User: The target is a protein containing a peptidase M15C domain. Which site does this nanobody face?

Expert: A patch of strands and loops, including the target's N65, Y74 and the stretch from R100 to P105.

User: Here are the sequences, each numbered sequentially, without an antibody scheme.

Target: MRLSRKQMIFSANIADLIHFANSVGVGLTFGEAYRTMYQQKQYLATGKSRTLNSNHLKRLAVDFNFFIKGKLTYNKKVLQSIGDYWESLHPKNKWGGNWRFRDTPHFEMKE

Starting nanobody: QVQLQESGGGSVQAGGSLTLSCAASGYTFNVIMMGWFRQAPGKENEGVAAIYEDQDGTTYADSVKGRFTISRDNAKDTVYLRMNSLKPEDTAIYYCASRVLLRSGLIIYYYWGQGTQVTVSS

In silico complex, binder last:
């Protein structure tokens, strides 16, 4: 599958995620979506990144801030239904909240 | 901008103990996670221990459970890693890492320290 086709699927799934979150009373704002190769090199050189495999470089990842009743939260239990919904949209969708060293803001489509 | 300052690294014999510390400083921010990652020679970076703001509290890599303890001093925005019963395989560069929300832009960043060497001789 071409990268642009994956990016279109990802974008459509992000729209579905935003609608779902709103429907269950969870507000969200965008965090980091795209990271340039220049930024990635700077992150690696300065220790700001320790991973070589970032879907932010391919526009296949996005971070969100979450708000419930106007209060910011990153709590895994509170956000589990959002993460589960994201993973239900596509077999390659992964929510960082399910990782051992969890990252609840992070939503991605693996290659 | 947030800065992470690591300290407490050094050399110790197997069975010994070290305590690493990491102080966060900078502009107004909210810390989502603070923790420790390590990279040994010839190995990939691995998570060691983390503290989260939420109810689950802490997580540990299986290889360090029961030997390492992560704790946080909220008054000083400082995280500690008490490492007991150290083994030669614990030899690595240890990096403090934090997932931080900068209040001015509601942007979530990762920040990493420069790393501190821990060497455990047999």
């Amino acid at each position: 599958m071409r990268l642009s086709r994956k990016q279109m699927i990802f974008s459509a799934n992000i729209a579905d995620l935003i609608h779902f979150a709103n429907s269950v009373g969870v507000g969200l704002t965008f965090g980091e979506a795209y990271r340039t190769m220049y930024q990635q090199k700077q992150y690696l050189a300065t220790g700001k990144s320790r991973t070589l495999n970032s879907n932010h470089l391919k526009r296949l990842a996005v971070d969100f801030n979450f708000f419930i009743k106007g209060k910011l939260t990153y709590n895994k239990k509170v956000l589990q239904s959002i993460g589960d919904y994201w993973e239900s949209l596509h077999p390659k969708n992964k929510w960082g909240g399910n990782w051992r060293f969890r990252d609840t803001p992070h939503f991605e489509m693996k290659e | 901008q947030v800065q992470l300052q690591e300290s407490g690294g050094g050399s110790v014999q197997a069975g010994g103990s070290l305590t690493l510390s990491c102080a966060a400083s900078g502009y107004t921010f909210n810390v989502i996670m603070m923790g420790w990652f390590r990279q040994a020679p010839g190995k990939e970076n691995e998570g060691v221990a983390a503290i989260y703001e939420d109810q689950d509290g802490t997580t540990y890599a299986d290889s360090v459970k029961g030997r390492f303890t992560i704790s946080r001093d909220n008054a000083k925005d400082t995280v500690y890693l008490r490492m007991n019963s150290l083994k030669p395989e614990d030899t690595a560069i240890y990096y403090c890492a934090s997932r931080v929300l900068l209040r001015s832009g509601l942007i979530i960043y990762y920040y990493w320290g420069q790393g501190t060497q821990v060497t455990v001789s047999s």

Expert: Every structure and binding outcome here is computed, not measured.

User: I'm tempted to drop the first round's nanobody edits, Y52F, D54E and L101F. Would I miss a better binder?

Expert: No, predicted binding declines. In CDR2, Y52 lies against target R102 and hydrogen-bonds to its backbone, while D54 forms a salt bridge with it. CDR3's L101 touches target L72. Phenylalanine lacks tyrosine's hydroxyl, but the variant has no reliable pose and the edits can't be separated.

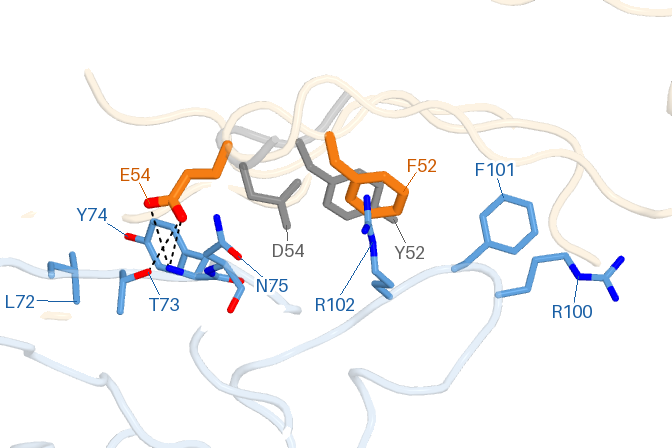
D54E and Y52F near target N75 and R102, with old side chains gray, new ones orange and target residues blue. The close-ups each come from a single predicted structure, whose polar contacts are dashed; a bond that most other predictions lack is treated as absent in the text.

User: Does Y52Q alone leave affinity intact?

Expert: No, predicted affinity drops. Its placement is uncertain, but glutamine may be a poor substitute for a flat ring against target R102.

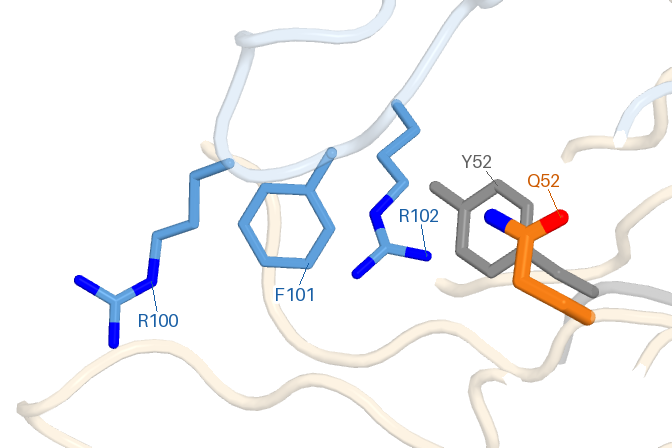
Y52Q with target R100, F101 and R102.

User: Tell me plainly whether Y110A helps or harms.

Expert: It harms predicted binding. This CDR3 tyrosine rests on target D103. No dependable pose emerges with alanine, which is probably too small to cover that surface.

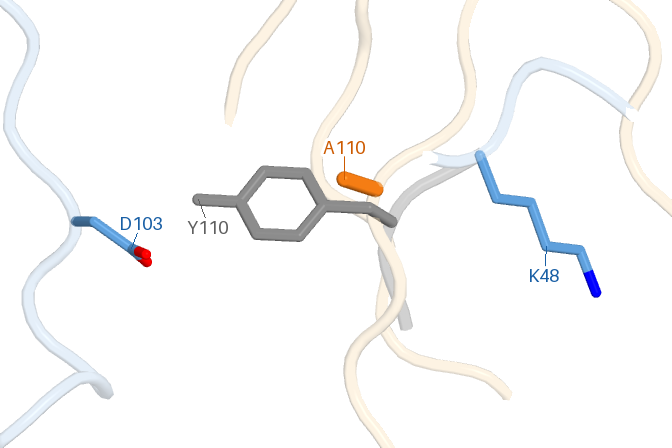
Y110A with target K48 and D103.

User: If built, would I108L with Y110W beat the starting design?

Expert: Most likely, by the prediction, so it becomes the current lead. In CDR3, L108 keeps isoleucine's contacts with target Y74 and P105 but loses N65. W110 still rests on target D103 and adds a hydrogen bond, as its ring NH suits a carboxylate. This round alone can't divide the credit.

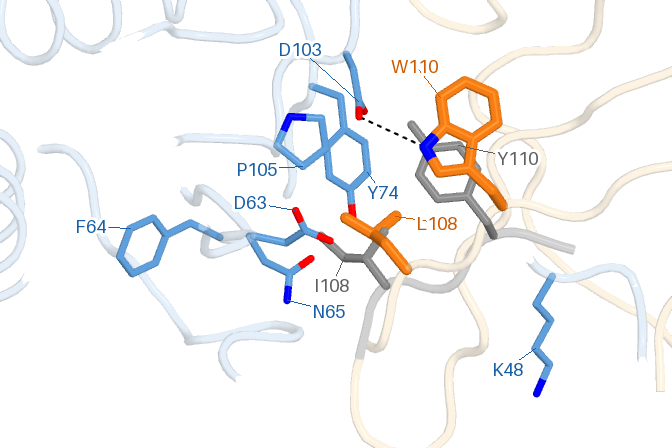
I108L and Y110W with target N65, Y74, D103 and P105.

User: Would skipping Y52A with Y109F cost me a better binder?

Expert: No, predicted binding falls sharply. Alanine removes the ring beside target R102, and phenylalanine removes the hydroxyl from CDR3's Y109, which touches target Y43 and K48. With no trustworthy pose, I can only suspect position 52.

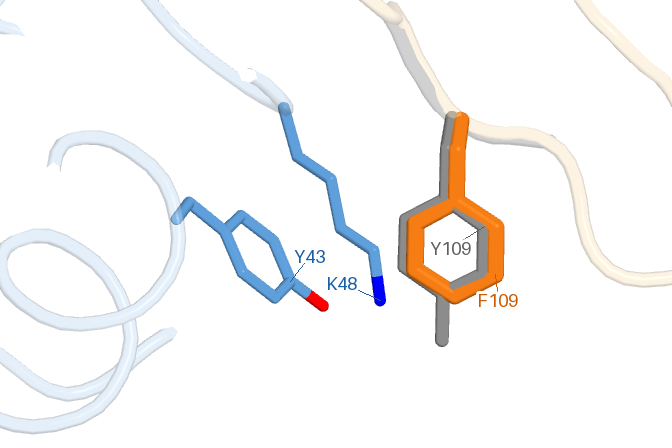
Y109F with target Y43 and K48.

User: Does affinity survive Y52Q with Q55K?

Expert: It drops in the model. Q52 still touches target R102 but loses the backbone hydrogen bond, a plausible cause, even though binder T59 gains contact with target R100. CDR2 position 55 makes no lasting contact either way.

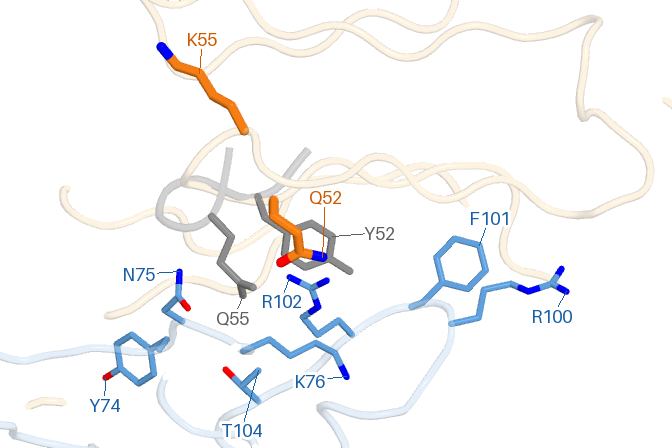
Y52Q and Q55K near target N75 and R102.

User: Do L101I and Y111R help or harm?

Expert: Neither, really, in the prediction. Both are in CDR3. Isoleucine touches target Y74, as leucine does in the current lead. R111 keeps contact with target K48 and hydrogen-bonds to the backbone of target T46, but puts two positive charges close together. Those effects may cancel.

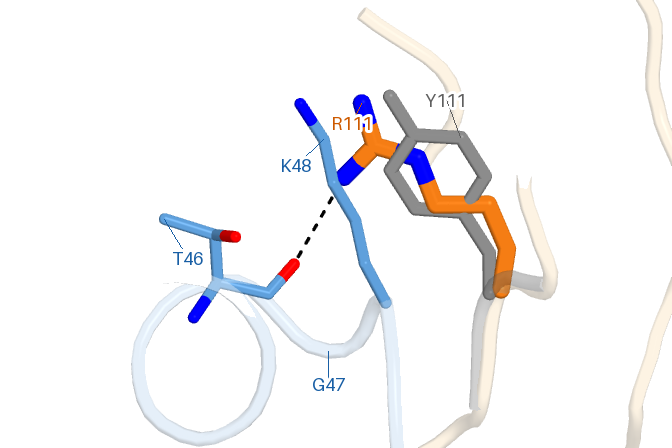
Y111R with target T46, G47 and K48.

User: Would Y109S beat the current lead?

Expert: Probably not; they're predicted to be even. Serine gives up the ring's contacts with target Y43 and K48, so these seem dispensable. That also points toward Y52A as the cause of the earlier sharp fall.

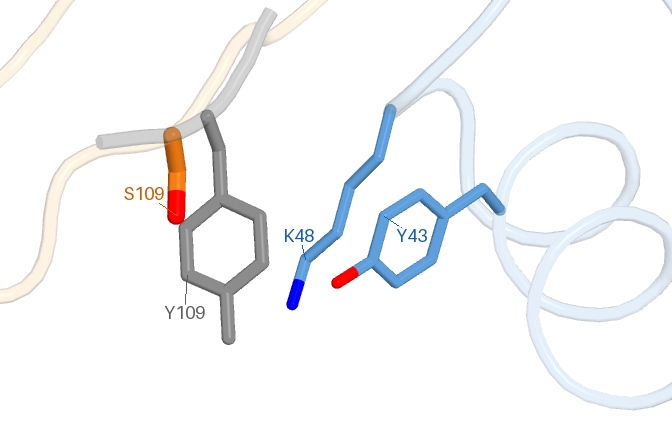
Y109S with target Y43 and K48.

User: Would I miss anything by dropping the reversion L108I?

Expert: No, predicted binding is about the same. Isoleucine keeps target P105 and trades Y74 for N65 and G31, with a backbone hydrogen bond to G31. Since either hydrophobic residue serves, Y110W probably explains the earlier gain. L108 stays.

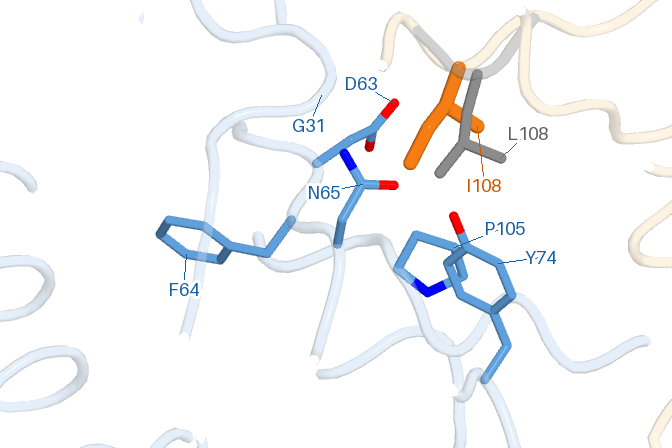
L108I with target G31, N65, Y74 and P105.

User: Is affinity intact with A50S, R99S and L108D?

Expert: No, it's predicted to plunge, leaving no credible pose. CDR2's A50 touches target F101, CDR3's R99 forms salt bridges with target D63 and D103, and L108 lies on target Y74 and P105. Losing the bridges or burying an acid could each be costly, but neither is tested alone.

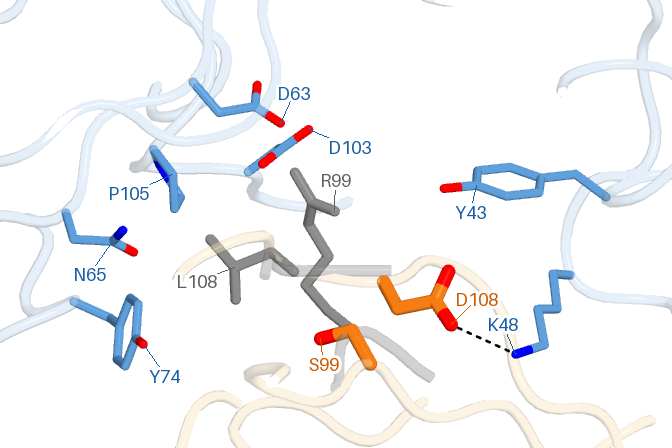
L108D and R99S with target D63, Y74, D103 and P105.

User: Plainly, do Y52A and W110F help or harm?

Expert: They do great harm to predicted binding. The pose is unresolved, but neither new side chain can supply the old hydrogen bond, to target R102 and D103 respectively. Their shares of the loss are unknown.

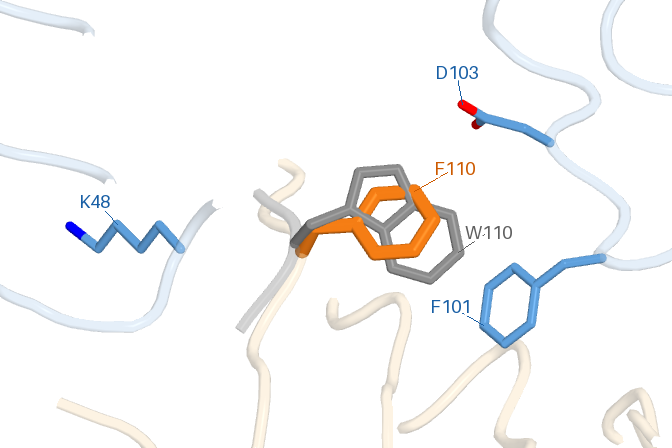
W110F with target K48, F101 and D103.

User: Would N30R outdo the current lead?

Expert: Most likely, the model says, and it becomes the current lead. In CDR1, N30 has no stable contact, whereas arginine reaches target L72 and Y74. Its length and flat charged tip may suit that hydrophobic, aromatic surface. Binder L108 also gains packing and a backbone hydrogen bond with target G31.

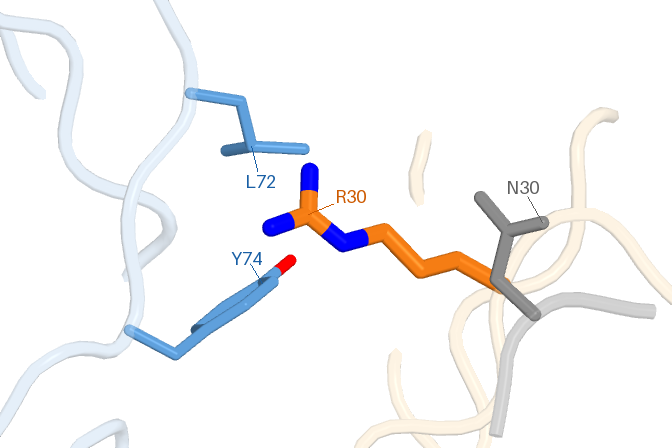
N30R with target L72 and Y74.

User: Can I drop T59R without missing a better binder?

Expert: Yes, predicted binding declines. CDR2's T59 touches target F101 and hydrogen-bonds to the backbone of target R100. Arginine keeps only the packing, and binder R30 loses its contacts too. A long, positive side chain may sit badly on this arginine-rich loop.

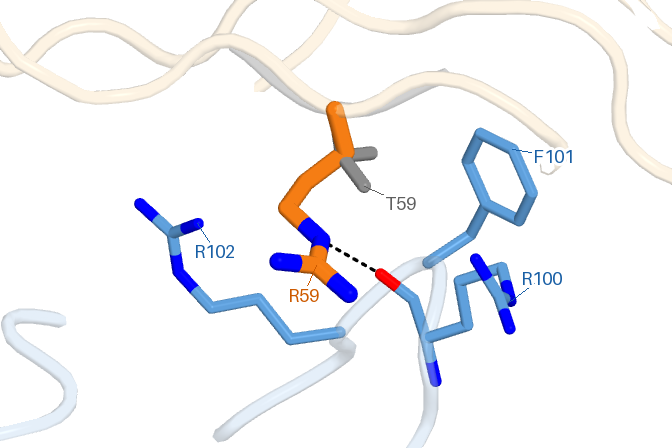
T59R with target R100, F101 and R102.

User: Does D54F leave affinity intact?

Expert: Yes, as computed. The salt bridge to target R102 disappears and phenylalanine finds no steady partner, so that bridge appears expendable. The current lead keeps D54.

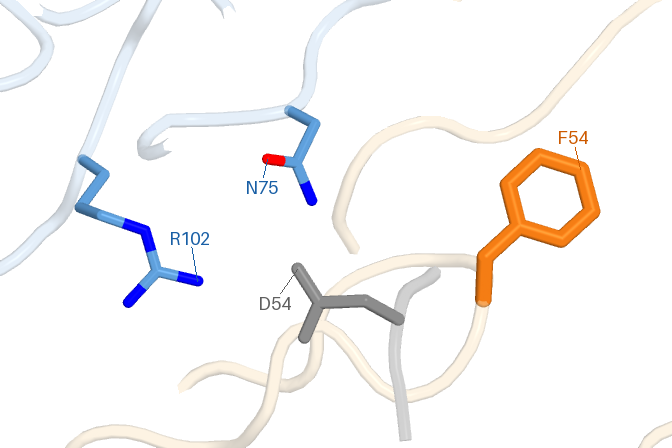
D54F with target N75 and R102.

User: Do G57D, L101V and I107E help or harm?

Expert: They help predicted binding, and all three join the current lead. CDR2's G57 only grazes target R102, while D57 forms a salt bridge with it. V101 settles on target Y74, which leucine now only brushes. CDR3's E107 loses isoleucine's faint touch on target G31. Elsewhere, binder L106 gains target F67, while R30 loses target L72 and L108 loses target G31. The new charge pair is a plausible contributor, but no edit is isolated.

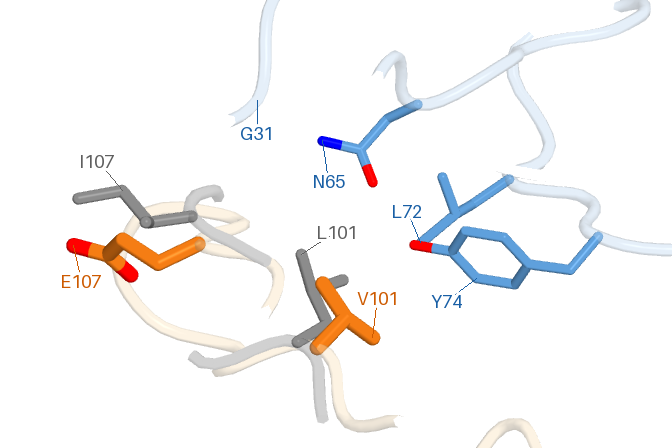
L101V and I107E with target G31, N65, L72 and Y74.

User: Would Y52Q, D56T and R103L together beat the current lead?

Expert: Probably not; the prediction has them even. Q52 loses the hydrogen bond and only skims target R102. CDR2 position 56 has no steady contact before or after, and CDR3's L103 just brushes target L72, where arginine has no stable partner. The contacts don't explain why Y52Q is tolerated here, though D57 or the accompanying edits might compensate.

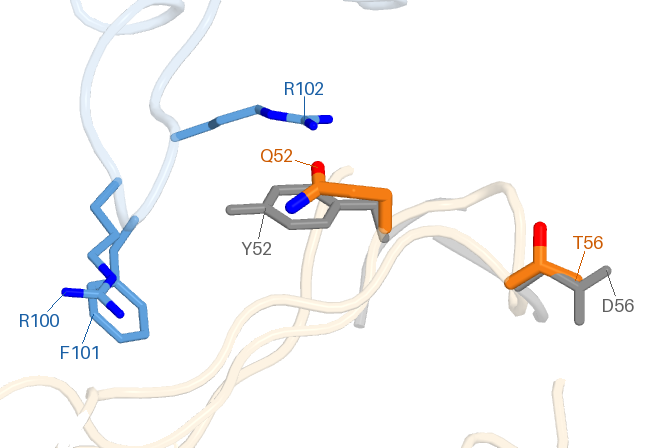
Y52Q and D56T with target R100, F101 and R102.

User: Which design comes out best?

Expert: The one carrying N30R, G57D, L101V, I107E, I108L and Y110W. Its predicted binding is far better than the start's, with moderate confidence in the interface.

Final nanobody: QVQLQESGGGSVQAGGSLTLSCAASGYTFRVIMMGWFRQAPGKENEGVAAIYEDQDDTTYADSVKGRFTISRDNAKDTVYLRMNSLKPEDTAIYYCASRVVLRSGLELYWYWGQGTQVTVSS

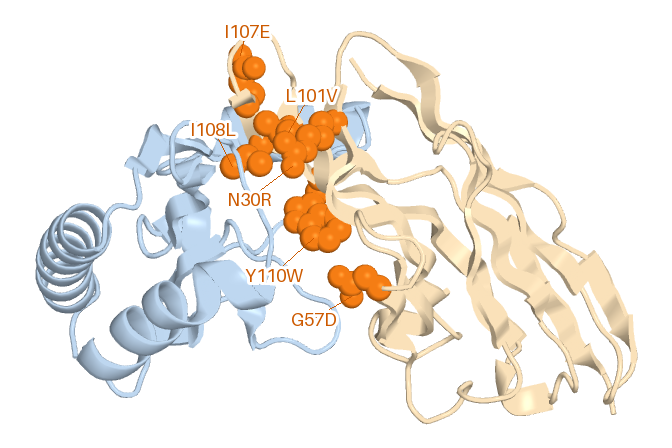
The final complex, with the target pale blue, the binder pale orange and side chains changed from the start as orange spheres.

User: What does this target want from a binder?

Expert: The predictions favor tryptophan at 110 against target D103, arginine at 30 reaching target Y74, and threonine at 59 beside target R100 and F101. Tyrosine is the safest choice at 52, against target R102, and leucine or isoleucine suits 108, over target P105. On evidence from combined edits, they also favor keeping R99 for target D63 and D103, an acid at 57 for target R102, and a modest hydrophobic residue at 101.

Binder positions 54 and 109 look tolerant. The predictions argue against alanine at 110 and arginine at 59 and, less directly, against alanine at 52 or an acid at 108.